Client: The target is a GIY-YIG domain-containing protein from unclassified Deltaproteobacteria, possibly just one domain of it: MRHLINQWIGPFGYRDAFYVVKTGLYLVYVGQTPIYLAAGVDLSRAMSEHLIFRDRRVAPADMTGREMMDYSRRYNIRLTAKLARVRELEGNPVEDLETLNDIVSLLVSQSRFPCNIYGREQYDGAQQLRVENHGKYHPLGQVYEVAENDAPSQ

My starting design is a 90-residue minibinder: MTKVEKFAELVQKLLELLEKFDNSSGEEKEKVEEEIDKVKRKRLKFLVDGIPTEEEKEEMRKIVREKAALYGDYAKNTALEIAMENLDGV

A model of the two together, with the target as the first chain:
Amino acid sequence: MRHLINQWIGPFGYRDAFYVVKTGLYLVYVGQTPIYLAAGVDLSRAMSEHLIFRDRRVAPADMTGREMMDYSRRYNIRLTAKLARVRELEGNPVEDLETLNDIVSLLVSQSRFPCNIYGREQYDGAQQLRVENHGKYHPLGQVYEVAENDAPSQ
Amino acid sequence: MTKVEKFAELVQKLLELLEKFDNSSGEEKEKVEEEIDKVKRKRLKFLVDGIPTEEEKEEMRKIVREKAALYGDYAKNTALEIAMENLDGV
Repeated sequence: MRHLINQWIGPFGYRDAFYVVKTGLYLVYVGQTPIYLAAGVDLSRAMSEHLIFRDRRVAPADMTGREMMDYSRRYNIRLTAKLARVRELEGNPVEDLETLNDIVSLLVSQSRFPCNIYGREQYDGAQQLRVENHGKYHPLGQVYEVAENDAPSQ
Repeated sequence: MTKVEKFAELVQKLLELLEKFDNSSGEEKEKVEEEIDKVKRKRLKFLVDGIPTEEEKEEMRKIVREKAALYGDYAKNTALEIAMENLDGV
């Protein structure tokens, strides 16, 4: 069981937030409602790519960006984001994409984010995790843990 | 220079740029907008890299209100909105 801590700041305007955390998690909001959770090792690239349609092709590859903008337009509320750096309980930073994506899988499997259309039913990560949210994490839960039925065999 | 003094410097620069943006057009407006974005990001990163104490945040809010009051409505209201969002988020 790895014990990890997400240290959340925000919310900030979606575009303003591009460069404040390089590696970690981002949680996109419309008003008070979280709509999309993801991770990245270069958050400026990950977040900015959601706002760009690819030229000359139908751009189904970034349906997430489209759905987030549809939410923003439907409610007439701009996108904002909270950001988190991730660390181990003893303070060492967690910056590998595999672990960051496992955290996202855990939270998505136990939360309802309208724009995370995959992974809603079960944890699909490789690691046995206990994740605590610190800082500006509302309305996320404070603690998330891999359920015994979802635990990896090794 | 203290953290509050550095913040005040960035606020002053942003207010000047916002006033210029409001009074410009065409290519000049686009160039000024790029400068505004740079200063906004620099200020947010400054706040994140060294989170102010609650006392420092209150002093920063007071400074934004005082400096913004000297500018037109666009620059004033825009600078206040952005600064309060940034200070509340860290």

Where do they meet?

Consultant: The site centres on the target's loop from G10 to G13, the helical stretch from R15 to F18, and Y19 and V20 just beyond. Target I9, R78 and K136 also take part. The binder faces it with helix 2, helix 4 and its tail. Every structure and outcome here is a prediction, with no measured affinity behind it. Each variant is compared with the incumbent, the best design so far.

Client: How would L44V change the binder's engagement with the target?

Consultant: It weakens predicted engagement sharply. Binder L44, on helix 2, rests against target F12, D16 and V20. With valine, no reliable complex emerges. The shorter side chain probably cannot reach across this largely hydrophobic patch.

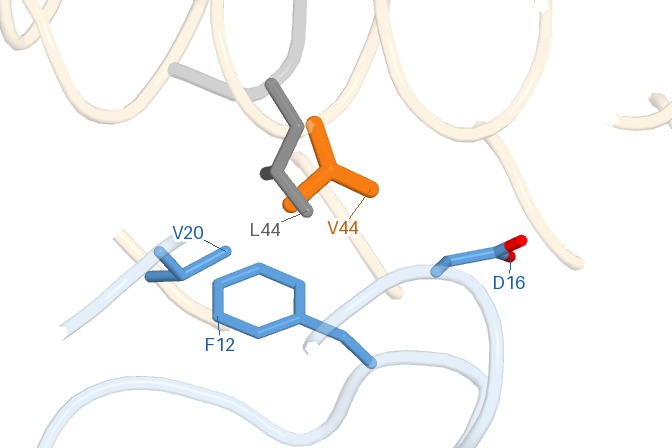
L44V beside target F12, D16 and V20, with the old side chain gray, the new one orange and target residues blue. In every panel, a dashed line is a polar contact in that particular model; the text counts only contacts that most of the models share.

Client: Does V90F make it bind better?

Consultant: No, predicted binding is worse. V90, the binder's last residue, lies against target F12. Phenylalanine keeps that contact and reaches target I9, but binder V48 loses its own contact with I9. The ring may displace existing packing rather than add to it.

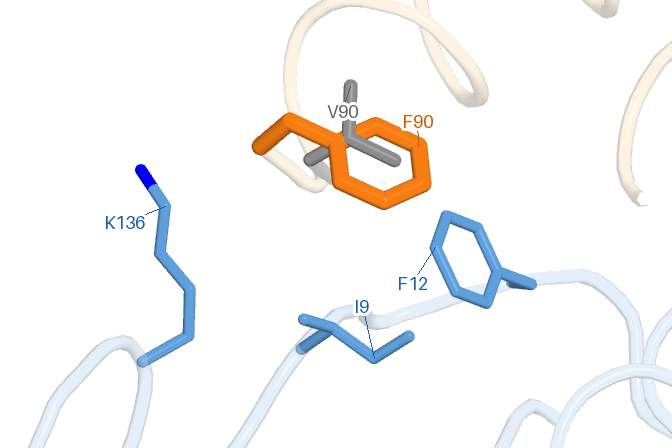
V90F with target I9, F12 and K136.

Client: Assuming G89L were built, would it beat the incumbent?

Consultant: Probably not; it is predicted to fall far short. G89, at the end of helix 4, makes a backbone-to-backbone hydrogen bond with target G10. With leucine, the binder has no dependable placement. Such a close approach may leave no room for a side chain.

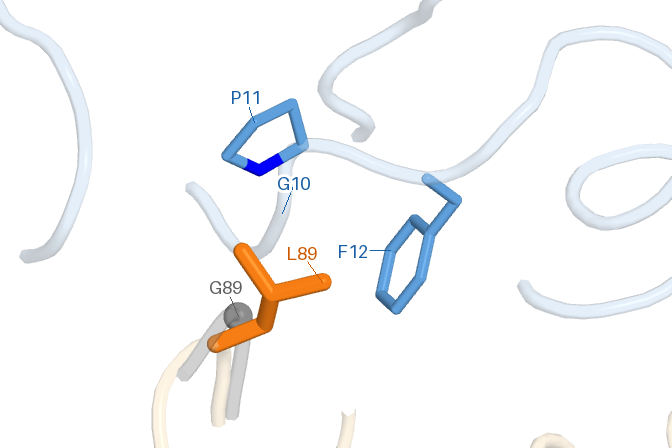
G89L with target G10, P11 and F12.

Client: Should I prioritize E85V?

Consultant: No, computed binding falls steeply. E85, on helix 4, leans on target F12, hydrogen-bonds to the G13 backbone and forms a salt bridge with R78, though it also lies near the negative D16. Valine only grazes P11 and F12. Losing the polar anchors likely outweighs any relief from repulsion.

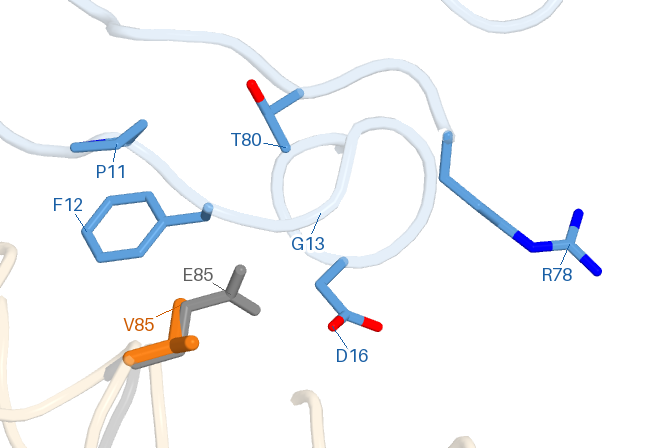
E85V with target P11, F12, G13, D16, R78 and T80.

Client: Rank E85H against the incumbent.

Consultant: The incumbent binds far more strongly in the prediction, and the variant finds no convincing pose. Histidine can form hydrogen bonds, but it lacks glutamate's negative charge and flexible reach, so it presumably cannot serve both target G13 and R78.

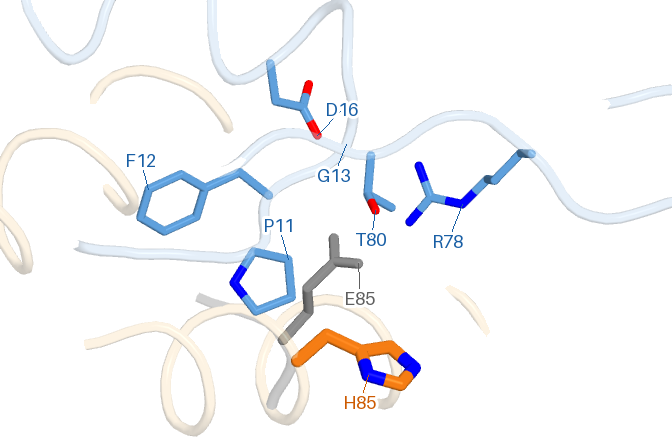
E85H with target P11, F12, G13, D16, R78 and T80.

Client: What does K45L do to engagement?

Consultant: It weakens it in the model. K45, on helix 2, only brushes target Y19 and V20, whereas leucine settles against Y19. That sounds useful, so the contacts don't explain the loss.

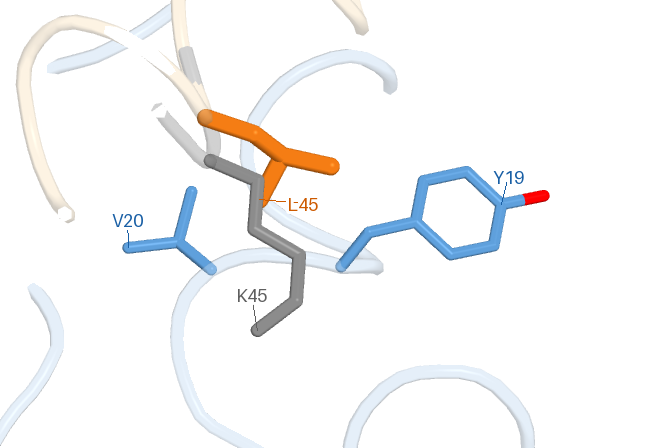
K45L with target Y19 and V20.

Client: Is binding any better with R41Q?

Consultant: Yes, predicted binding goes up, and this variant becomes the incumbent. R41, on helix 2, lies against target Y19. Glutamine keeps that contact, adds packing with D16 and hydrogen-bonds to the R15 backbone. Binder K40 now also packs against D16, L44 reaches A17, and E85 no longer sits close to D16. The shorter, neutral side chain seems to let the helix seat more snugly.

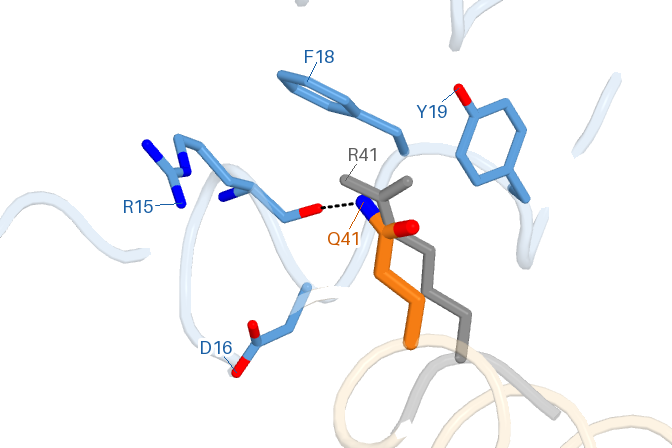
R41Q with target R15, D16, F18 and Y19.

Client: If D22K were added, would it beat the new incumbent?

Consultant: Most likely, yes; it is predicted to bind better, so it is carried forward with R41Q. Position 22, on helix 1, has no lasting target contact with either residue. Binder E85 shows the F12 packing, G13 hydrogen bond and closeness to D16 that it has in the starting design. Any effect is presumably indirect, perhaps through overall charge, and the contacts don't settle it.

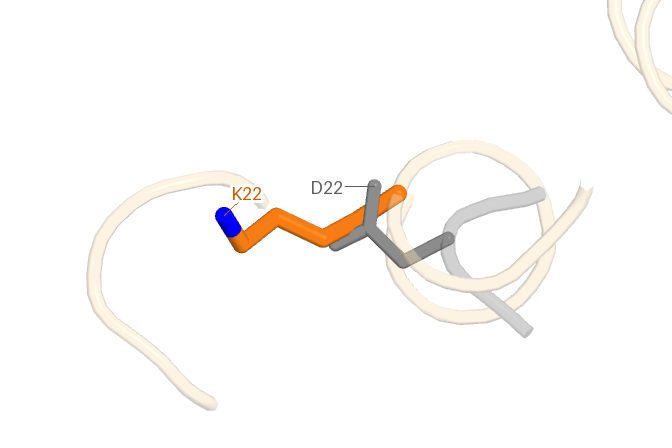
D22K, with no target residue near enough to be drawn.

Client: Should E85Y be high on my list?

Consultant: No, expected binding drops heavily, and no trustworthy complex forms. Tyrosine cannot replace glutamate's salt bridge to target R78, and its ring may be awkward beside F12 and G13.

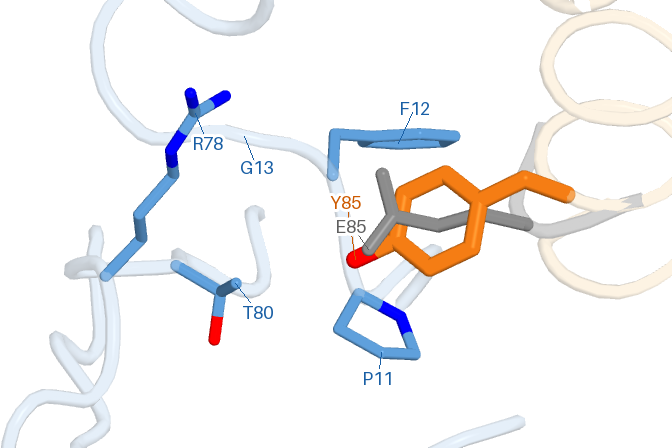
E85Y with target P11, F12, G13, R78 and T80.

Client: Which binds more strongly, D37H or the incumbent?

Consultant: Neither; they look equivalent in the prediction, so D37 stays. On helix 2, aspartate and histidine alike just skim target R15. The position appears too peripheral for its charge to matter much.

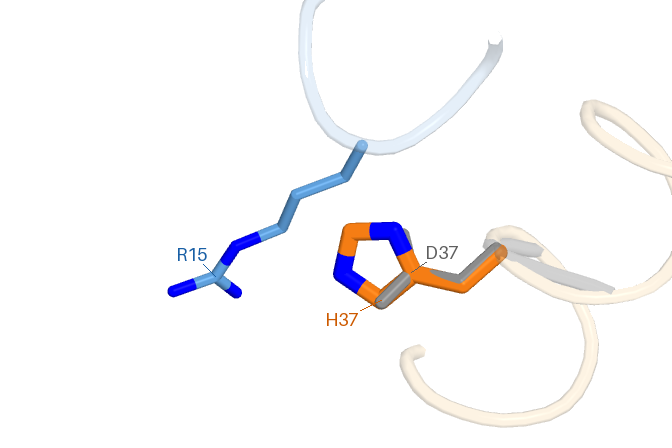
D37H with target R15.

Client: How would L44F affect engagement?

Consultant: It greatly weakens modelled engagement. L44 now nestles among target F12, D16, A17 and V20, while phenylalanine yields no reliable pose. Since valine also fares badly, this spot seems to select for leucine's size and shape.

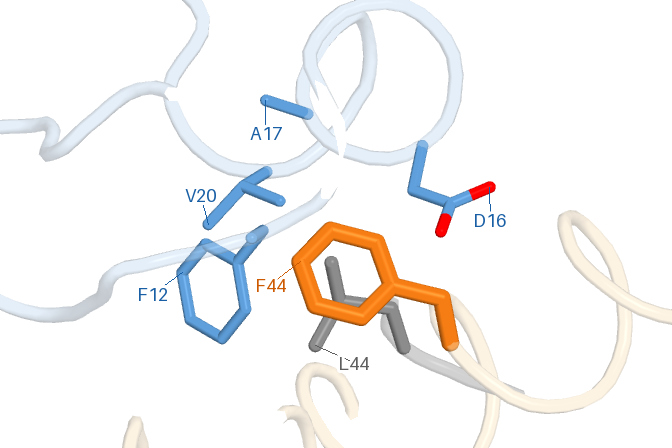
L44F with target F12, D16, A17 and V20.

Client: Does K40E improve binding?

Consultant: No, it is predicted to bind much worse. K40, on helix 2, packs against target D16 and forms a salt bridge with it. Glutamate loses both and puts a negative charge beside D16, likely turning attraction into repulsion. Binder E85 is no longer close to D16, but that evidently doesn't compensate.

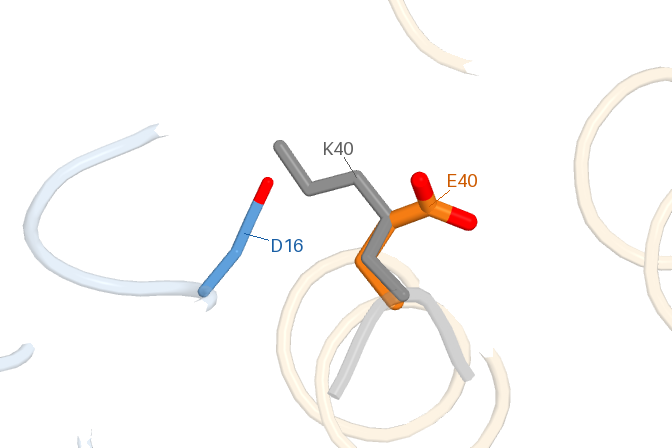
K40E with target D16.

Client: Would an E81Q variant outdo the incumbent?

Consultant: Probably not; they are predicted to be about even, so E81 stays. This helix 4 residue has only a glancing contact with target R78, as does glutamine. Its charge seems to contribute little from there.

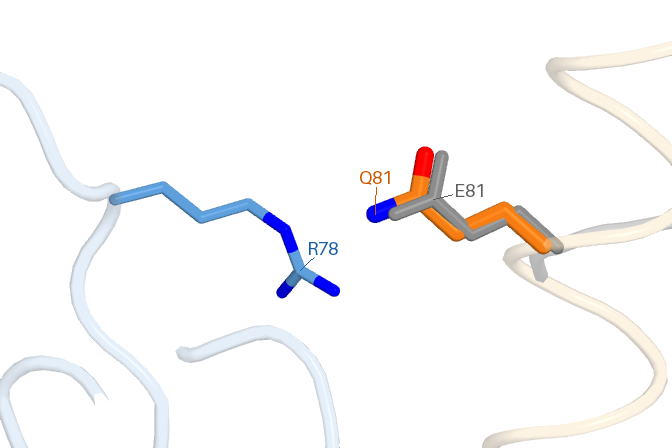
E81Q with target R78.

Client: Is E85L worth prioritizing?

Consultant: No, predicted binding falls. Leucine packs against target P11 and F12 but gives up the G13 hydrogen bond and the R78 salt bridge. That packing may explain why the loss is milder than with valine, histidine or tyrosine.

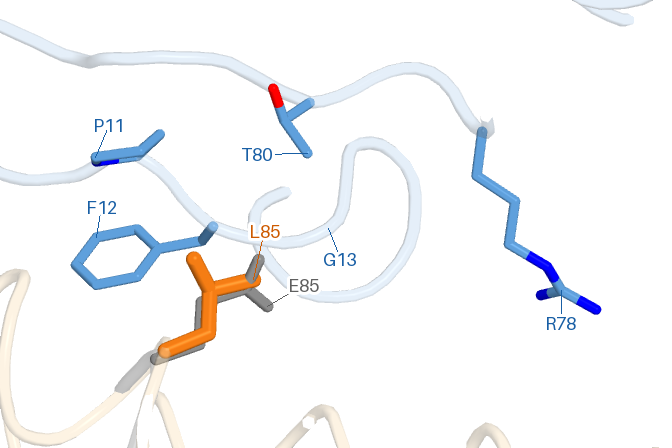
E85L with target P11, F12, G13, R78 and T80.

Client: How does G89Y rank against the incumbent?

Consultant: The incumbent is far stronger by prediction. Glycine's backbone bond to target G10 gives way to no credible pose at all. As with leucine, a bulky side chain probably keeps the backbones apart.

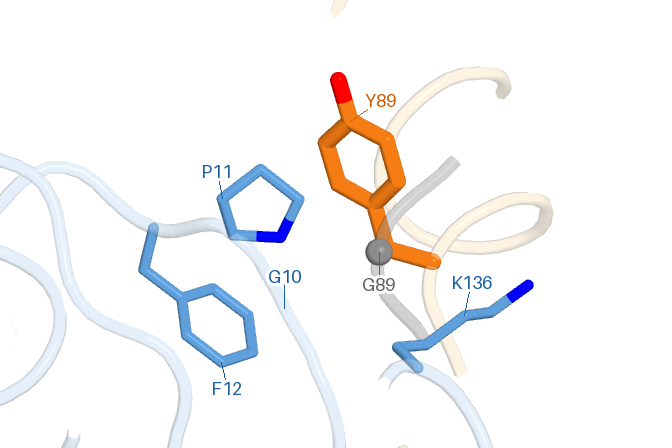
G89Y with target G10, P11, F12 and K136.

Client: Which design comes out best overall?

Consultant: The one carrying R41Q and D22K, which has a confidently modelled interface and is predicted to bind far better than the start: MTKVEKFAELVQKLLELLEKFKNSSGEEKEKVEEEIDKVKQKRLKFLVDGIPTEEEKEEMRKIVREKAALYGDYAKNTALEIAMENLDGV

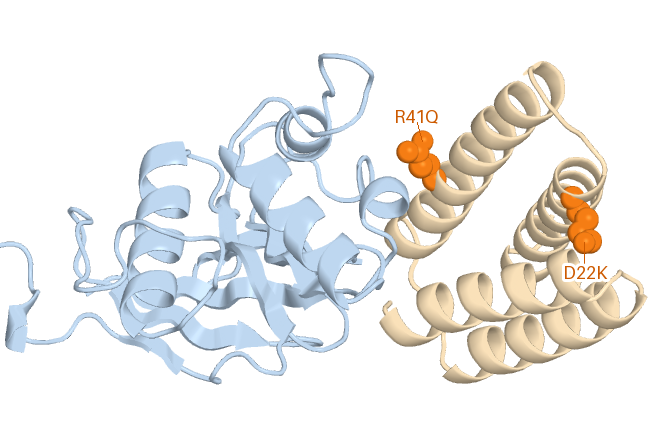
The final complex, with the target pale blue, the binder pale orange and the side chains changed by R41Q and D22K as orange spheres.

Client: So what does this target want from a binder?

Consultant: On binder helix 2, the predictions favor a positive residue at 40 for target D16, glutamine at 41 for the R15 backbone and Y19, and leucine at 44 for the patch around F12 and V20. On helix 4, they favor glutamate at 85, linking target G13 and R78, and glycine at 89 against G10. At the tail, valine beats phenylalanine. Binder V48 packs against target I9 and V20, and D88 makes a backbone hydrogen bond with K136, though neither is varied here. Lysine at 22 is preferred for unclear reasons, while 37 and 81 tolerate the changes tried.

The predictions argue against a negative charge at 40, resizing 44, bulk at 89, and giving up the carboxylate at 85. They also warn against assuming that new hydrophobic contact helps, since it comes with weaker computed binding at both 45 and 90.